The starting design was an antibody Fv whose heavy chain (HC) and light chain (LC) both rested against the target, an MPN domain-containing protein from Sphingomonadales.

Starting design: VH: EVQLVQSGAEVKKPGASVKVSCKASGYDILESPMYWVRQAPGQGLEWIGEIIIPFDHRNFNEKFKSRATLTVDTSTSTAYLELSSLRSEDTAVYYCARLGLLEYWGQGTLVTVSS VL: DIQMTQSPSSLSASVGDRVTITCKASQNIYSDLAWFQQKPGKAPKGLIYSASNLQSGVPSRFSGSGSGTDFTLTISSLQPEDFATYYCQQNNFKSLTFGQGTKVEIK

Target: MRLAIPAGVPTPSTAGTQSGQRNHMHLNAMLLYLREQIFAHGGGNEHLHAIFLDADRGFLADRRIVSGNGTALALRMRALFTMALQIGSRSLIVAHNHPSGDCRPSVHDIAATRRMAAIAAALDIELLDHIIITPDRAYSMRAGGDL

Modelled complex:
């Protein structure tokens, strides 16, 4: 797997663990987990997965985000933020796949990501990253300068 | 091939603790949560808890939260359930499982709690 | 906690019958429901995930439907190997709950 992750991308942590010593292992483990969750339903459709974190970036929950209509990424924001508020999330990591197998973001993906970050910020929630995942690659919006 | 191989049957007295192991092979235990489920004789399935290893995160059935401990040793790919302060109603077969699209169950571990 | 209520708790059927088992959640669980089969002395075996998706290797006579609070498992033509106990299971981000089970017996 080839991965472009920006310097300073936060990793989830739990109480009593020294997070600095485990950053690389936690990051790789997170990506392995996200890939499995997204591709559990096959790579032929676009799936969105979210990791919900507390104010200290501690893990609260993760969920596949559905709109009920199978619509584009941008239309799933309402479902995403409904869940974030219900969970009490203070920061988010989101990931989706491209059925094409190309992890490069479209102009539309970049615009939707920035709108998502703006909505999150208005709700006092930080969008930490948006990751595009394929079976063998990943693209970080934050590392790529698109967030 | 994916396997979840559990430790052997245990006989315990009330008030003791039991630690059941679950060794995973054929997949990376970081990929998915590990679930623990039990079944008392003649009864249905009961969720004990889960561990999400990449996040060092645990969810518990409230019934067991004060008595159950879930751990993992990643170097041996082995998950553990420890249940303390055993009672006779804890007599059950205990399963580890990976659930969801890719599903696998351990063979079960019978824990008998008797005086 | 979310309660999962299966109906019926048991039923008798003949080979070739259409069997329907229902599962009701005490609150909205969207499509976060799975169905399991268990034979005596064996670990459970998953049949359906996400309400309607067939697990790999599960015969097409099994199907799942529903969303929200009301879910159904259907066996279109019962086979001798299908006599077992069936469980529904929900998983939300806080808890996981099994239904009480439905025993399908030969008539």
């Amino acid at each position: 797997m080839r991965l472009a992750i920006p310097a300073g991308v936060p990793t989830p942590s739990t109480a009593g663990t020294q997070s600095g010593q485990r950053n690389h292992m936690h990051l790789n483990a997170m990506l392995l987990y996200l890939r499995e969750q997204i591709f559990a339903h096959g790579g032929g459709n676009e799936h969105l997965h979210a990791i919900f974190l507390d104010a200290d970036r501690g893990f609260l929950a993760d969920r596949r985000i559905v709109s009920g209509n199978g619509t584009a990424l941008a239309l799933r924001m309402r479902a995403l933020f409904t869940m974030a508020l219900q969970i009490g999330s203070r920061s988010l990591i989101v990931a989706h796949n491209h059925p094409s197998g190309d992890c490069r973001p479209s102009v539309h993906d970049i615009a939707a990501t920035r709108r998502m970050a703006a909505i999150a910020a208005a709700l006092d929630i930080e969008l930490l990253d948006h990751i595009i995942i394929t079976p063998d690659r990943a693209y970080s919006m934050r590392a790529g300068g698109d967030l | 091939e994916v396997q979840l191989v559990q430790s052997g049957a245990e006989v315990k007295k009330p008030g003791a603790s039991v630690k059941v192991s679950c060794k995973a092979s054929g997949y990376d235990i970081l990929e998915s949560p590990m679930y623990w489920v039990r079944q008392a004789p003649g009864q249905g399935l009961e969720w004990i808890g889960e561990i999400i290893i990449p996040f060092d995160h645990r969810n518990f059935n409230e019934k067991f939260k004060s008595r159950a401990t879930l751990t993992v040793d990643t170097s041996t790919s082995t998950a553990y359930l420890e249940l303390s302060s055993l009672r006779s109603e804890d007599t059950a077969v205990y399963y580890c499982a990976r659930l969801g699209l890719l599903e696998y169950w351990g063979q079960g571990t019978l824990v008998t709690v008797s005086s | 906690d979310i309660q999962m209520t299966q109906s019926p708790s048991s039923l008798s059927a003949s080979v070739g019958d259409r069997v329907t088992i229902t599962c009701k959640a005490s609150q909205n669980i969207y499509s976060d429901l799975a169905w399991f089969q268990q034979k005596p002395g064996k670990a459970p075996k998953g049949l359906i995930y996400s309400a309607s998706n067939l697990q790999s290797g599960v015969p097409s006579r099994f199907s799942g439907s529903g969303s929200g609070t009301d879910f159904t498992l259907t066996i279109s033509s019962l086979q001798p190997e299908d006599f077992a106990t069936y469980y529904c299971q929900q998983n939300n981000f806080k808890s996981l709950t099994f239904g009480q089970g439905t025993k399908v017996e030969i008539k």

All structures and effects described here were predicted by computer, not measured. Numbering is sequential along each chain, and residues without an HC or LC label belong to the target.

The HC loops lay along the helix bearing Leu32, Tyr33, Glu36 and Ala40, with HC Phe55 settled among Pro12, Met30, Tyr33, Ile51 and Phe59. The LC used its third loop to reach Ala61, Arg63 and Ile87.

## Round 1: LC 32

The first edit, LC Asp32Ser, replaced a CDR-L1 carboxylate that only grazed Arg63. It was expected to reduce affinity. Serine made no lasting contact, so even a loose attraction between opposite charges may have been useful. The starting design remained the parent sequence.

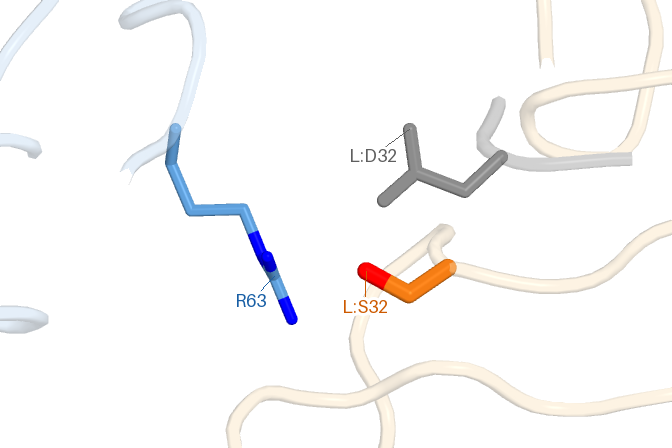
LC Asp32Ser beside Arg63, with the old side chain gray, the new one orange and target residues blue. Throughout, dashed lines are the polar contacts of just the one model drawn; the text counts only contacts that most of the models share.

## Round 2: HC 101 and LC 32

HC Leu101Ile altered a CDR-H3 residue resting on Ala40, while LC Asp32Arg reversed the charge near Arg63. Together they were expected to reduce affinity sharply and were discarded. No reliable binding arrangement emerged. Repulsion between the arginines is plausible, although isoleucine may also have fitted poorly.

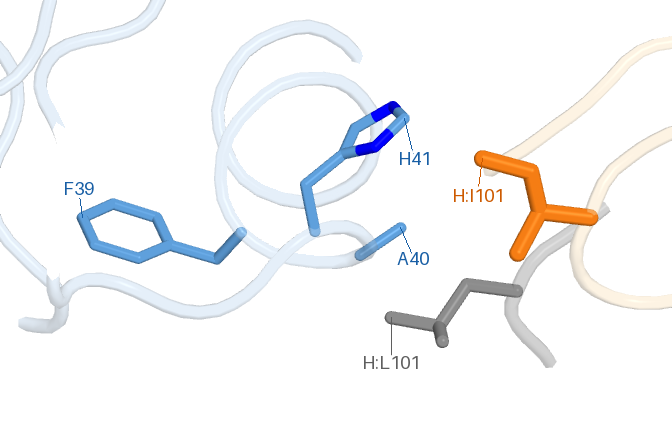
HC Leu101Ile with Phe39, Ala40 and His41.

## Round 3: HC 32 and LC 92

HC Ser32Ala changed a CDR-H1 residue that brushed Tyr33, and LC Asn92Tyr changed a CDR-L3 residue whose backbone hydrogen-bonded to Arg63. The pair was expected to enhance affinity and entered the parent sequence. The alanine lightly touched Tyr33 and Gln37, and the new ring lay against Arg63. That added packing may have outweighed the loss of a hydrogen bond from HC His57 to the Phe59 backbone, but neither edit was tested alone.

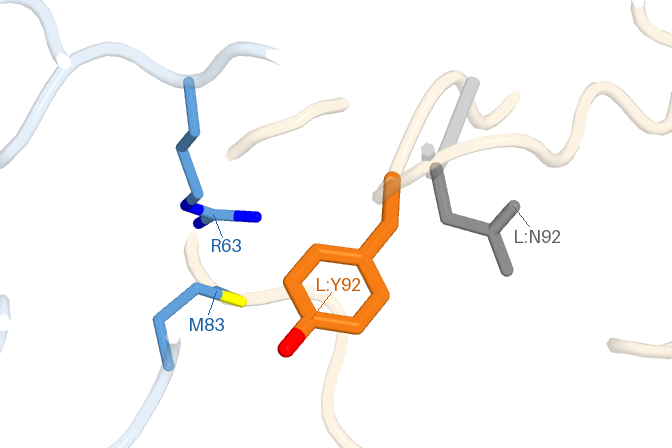
LC Asn92Tyr with Arg63 and Met83.

## Round 4: HC 32 and LC 32

HC Ala32Thr enlarged the side chain beside Tyr33 and Gln37. LC Asp32Ala removed a carboxylate that by now formed a salt bridge with Arg63. A large reduction in affinity was expected, and the parent sequence stood. The variant could not be placed with confidence; the missing charge, crowding by threonine or both could explain this.

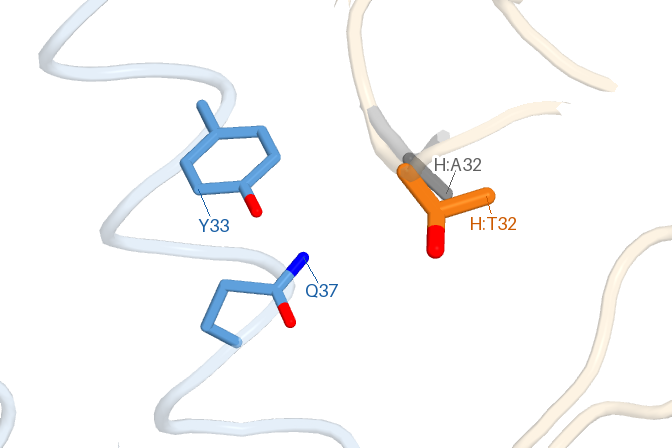
HC Ala32Thr with Tyr33 and Gln37.

## Round 5: HC 55 and LC 30

HC Phe55Ile removed the CDR-H2 ring lodged against Met30, Tyr33, Ile51 and Phe59, while LC Tyr30Ile replaced a CDR-L1 residue skimming Arg63. These edits were expected to reduce affinity greatly and were dropped. Again the placement was uncertain. A short, branched side chain probably could not fill the space of the phenylalanine, though the LC edit may have contributed.

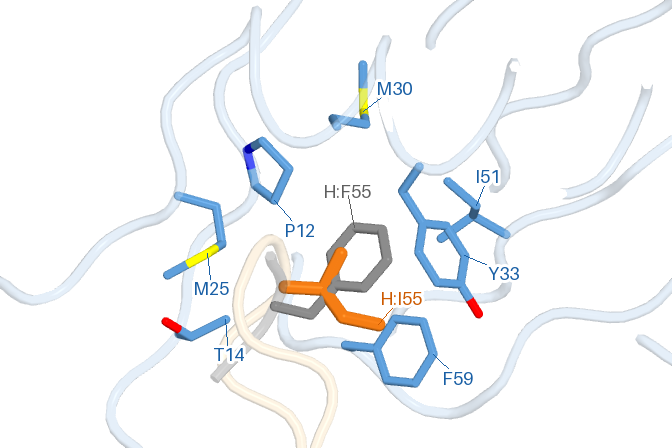
HC Phe55Ile overlaid on the parent complex, with target residues including Met30, Tyr33, Ile51 and Phe59.

## Round 6: HC 56 and LC 93

HC Asp56Ile changed a CDR-H2 residue with no stable contact, and LC Phe93Leu shrank one packed against Ala61, Met83 and Ile87. The combination was expected to reduce affinity, so it was set aside. Neither new side chain engaged the target. The Fv shifted, bringing LC Tyr30 onto Val66 while HC Glu31 lost its contacts with Glu36 and Gln37. Either edit could have prompted the move.

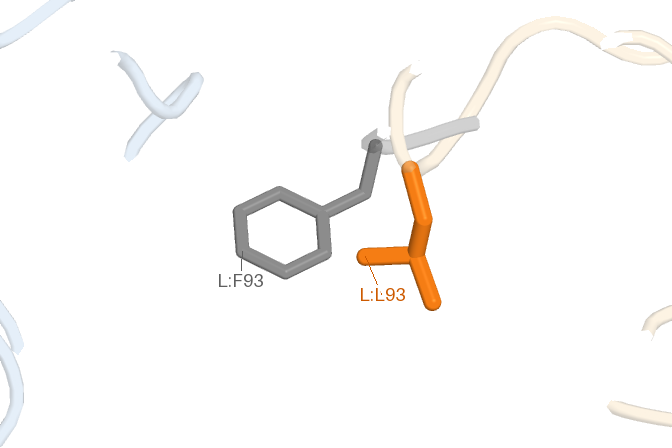
LC Phe93Leu with the parent Fv overlaid on the variant complex, and no target residue near enough to draw.

## Round 7: HC 32 and 33

HC Ala32Asn and HC Pro33His changed adjacent CDR-H1 residues, the first glancing off Tyr33 and Gln37, the second packed on Tyr33. Reduced affinity was expected, and neither was kept. Histidine both packed against and hydrogen-bonded to Tyr33, but HC Pro54 left Ala29. The new bond perhaps failed to repay the loss of proline's rigidity or the extra bulk of asparagine.

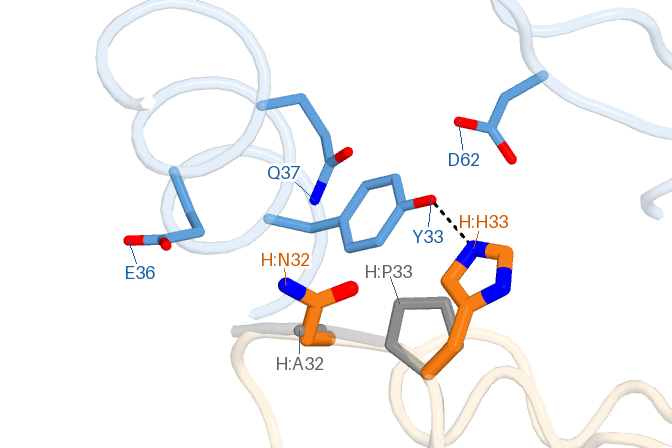
HC Ala32Asn and HC Pro33His with Tyr33, Glu36, Gln37 and Asp62.

## Round 8: HC 30

HC Leu30Asp put a charge in place of a CDR-H1 leucine that leaned on Ala29. This was expected to reduce affinity and was not retained. Aspartate only grazed Leu32 and Tyr33, suggesting that this largely nonpolar stretch of helix suited a hydrophobic partner better.

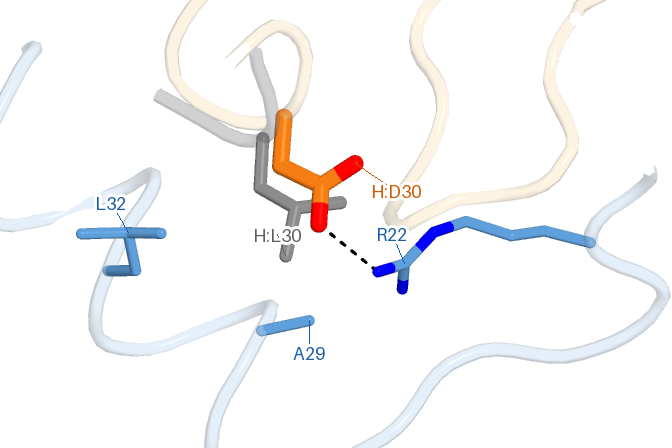
HC Leu30Asp with Arg22, Ala29 and Leu32.

## Round 9: LC 93

LC Phe93Leu returned alone, again replacing the ring against Ala61, Met83 and Ile87. It was expected to enhance affinity and joined the parent sequence. Leucine packed on Ile87 and its backbone hydrogen-bonded to Arg63, while LC Tyr92 moved off that arginine. The smaller side chain may have let the loop settle closer. The result also implicated HC Asp56Ile, alone or in combination, in the setback of round 6.

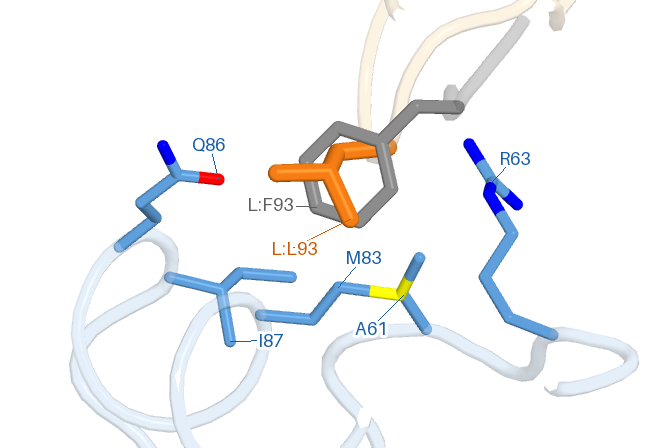
LC Phe93Leu with Ala61, Arg63, Met83, Gln86 and Ile87.

## Round 10: HC 55 and LC 30

HC Phe55Leu replaced the ring among Met30, Tyr33, Ile51 and Phe59, and LC Tyr30Phe removed a hydroxyl from a residue now hydrogen-bonded to Gln86. Affinity was expected to be much reduced, leaving the parent sequence unchanged. Leucine touched Met25, Tyr33 and Phe59 but missed Met30 and Ile51. LC Phe30 merely packed on Gln86, and LC Lys94 lost Ile87. Both a shallower fit and the missing hydrogen bond probably mattered.

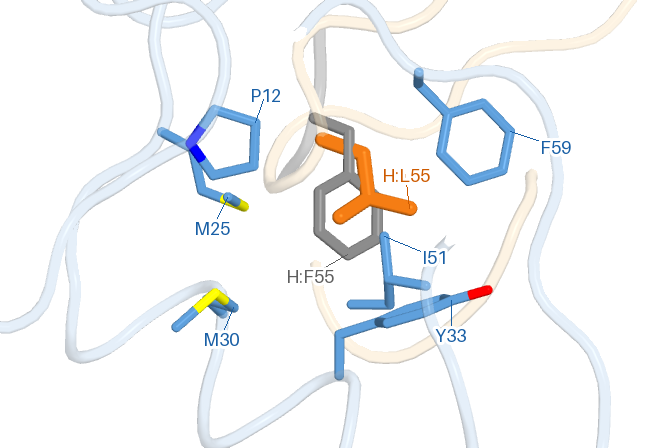
HC Phe55Leu with Pro12, Met25, Met30, Tyr33, Ile51 and Phe59.

## Round 11: HC 101 and LC 92

HC Leu101Pro changed the residue against Ala40 and His41, while LC Tyr92Trp enlarged a ring hydrogen-bonded to Gln86. Enhanced affinity was expected, and both edits were carried forward. Proline kept the same partners; tryptophan kept the bond to Gln86 and added packing on Met83. A stiffer CDR-H3, the broader ring or both may have helped.

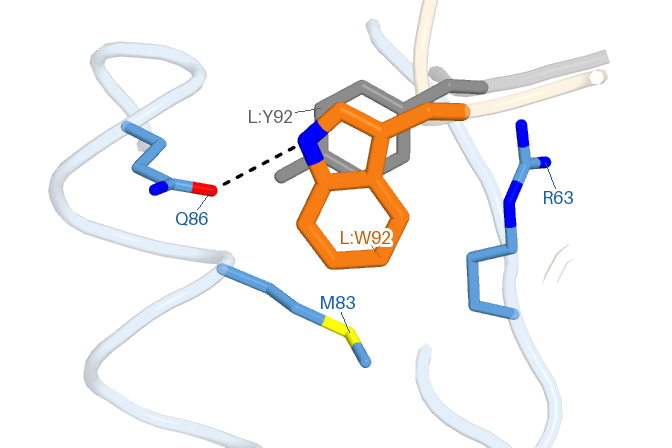
LC Tyr92Trp with Arg63, Met83 and Gln86.

## Round 12: HC 55 and LC 92

HC Phe55Leu again altered the residue contacting Pro12, Met30, Tyr33, Ile51 and Phe59, this time with LC Trp92Val, which removed the ring beside Met83 and Gln86. The pair was expected to reduce affinity substantially and was rejected. Leucine retained only Tyr33 and Phe59, and valine scarcely reached Arg63 and Met83. Although LC Tyr30 gained contacts with Arg63 and Gln86, CDR-L3 lost its backbone bonds to Arg63 and some packing on Ile87. Both smaller side chains probably left gaps.

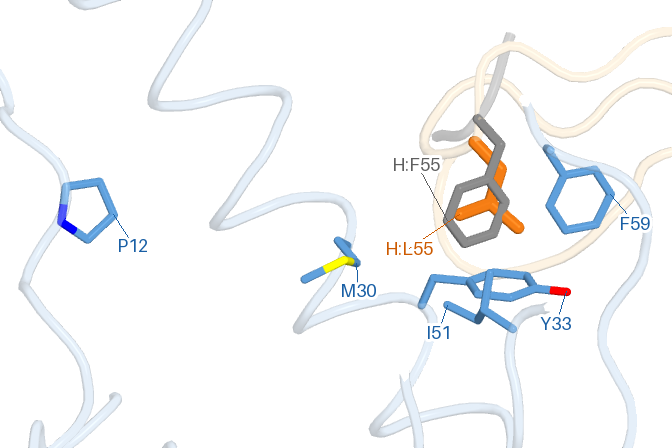
HC Phe55Leu with Pro12, Met30, Tyr33, Ile51 and Phe59.

## Round 13: HC 28 and LC 92

HC Asp28Asn neutralized a CDR-H1 residue that no longer had a steady partner, and LC Trp92Tyr restored tyrosine at the site touching Met83 and Gln86. These edits were expected to enhance affinity and updated the parent sequence. Asparagine brushed Leu32. Tyrosine packed on Met83 and Gln86 and kept the hydrogen bond, while LC Tyr30 reached Met83. Closer packing on this helix may have offset the loss of two CDR-L3 backbone bonds to Arg63, though the edits' contributions could not be separated.

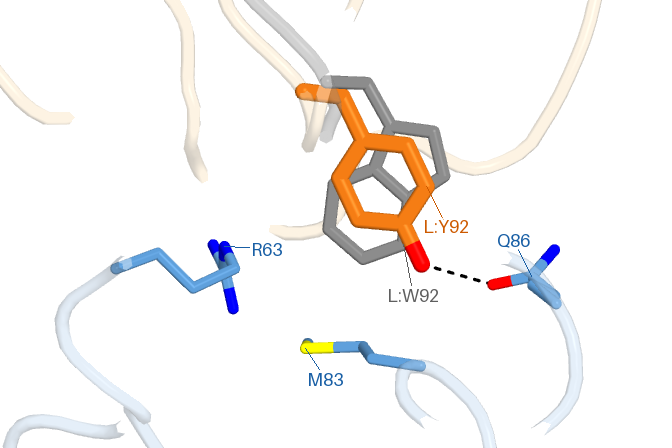
LC Trp92Tyr with Arg63, Met83 and Gln86.

## Round 14: HC 33

HC Pro33Ile replaced the proline lying against Tyr33. By itself it was expected to reduce affinity severely, and it was discarded. No dependable complex was obtained. As round 7 had hinted, proline's compact ring or its restraint of the backbone seemed more important than hydrophobicity alone.

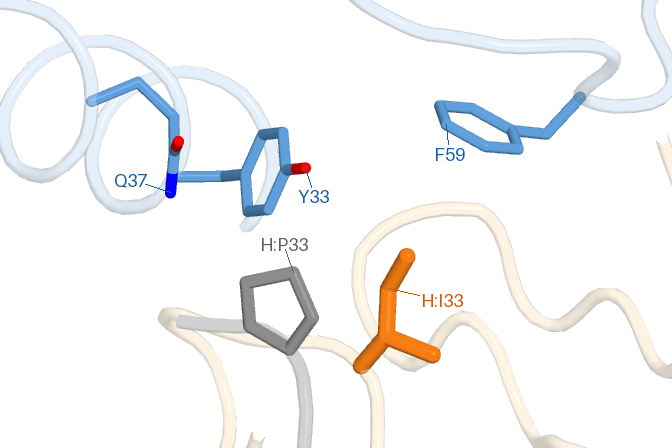
HC Pro33Ile with Tyr33, Gln37 and Phe59.

## What the predictions favored

The best design came from round 13, with a confidently modelled interface and far higher expected affinity than the start. It carried HC Asp28Asn, Ser32Ala and Leu101Pro, and LC Asn92Tyr and Phe93Leu.

Final design: VH: EVQLVQSGAEVKKPGASVKVSCKASGYNILEAPMYWVRQAPGQGLEWIGEIIIPFDHRNFNEKFKSRATLTVDTSTSTAYLELSSLRSEDTAVYYCARLGPLEYWGQGTLVTVSS VL: DIQMTQSPSSLSASVGDRVTITCKASQNIYSDLAWFQQKPGKAPKGLIYSASNLQSGVPSRFSGSGSGTDFTLTISSLQPEDFATYYCQQNYLKSLTFGQGTKVEIK

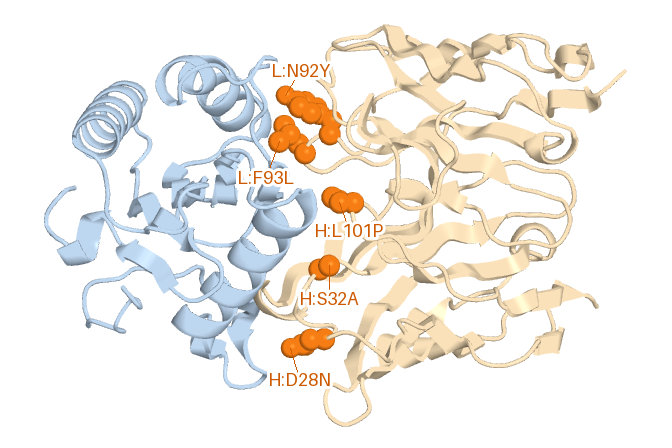
The final complex, with the target pale blue, the Fv pale orange and side chains differing from the start as orange spheres.

On the HC side, the predictions favored an aromatic ring at HC 55 among Tyr33, Ile51 and Phe59, and proline at HC 33 against Tyr33. The best design also had a small residue at HC 32, leucine at HC 30 and proline at HC 101 over Ala40 and His41.

On the LC side, they favored aspartate at LC 32 opposite Arg63, rings capable of hydrogen bonding at LC 30 and 92 along the helix bearing Met83 and Gln86, and leucine at LC 93 against Phe52, Met83 and Ile87.

They argued against removing the negative charge at LC 32, placing one at HC 30, or replacing HC Pro33. On less direct evidence from paired edits, they also discouraged enlarging HC 32, putting isoleucine at HC 56, and exchanging the rings at HC 55, LC 30 or LC 92 for aliphatic side chains.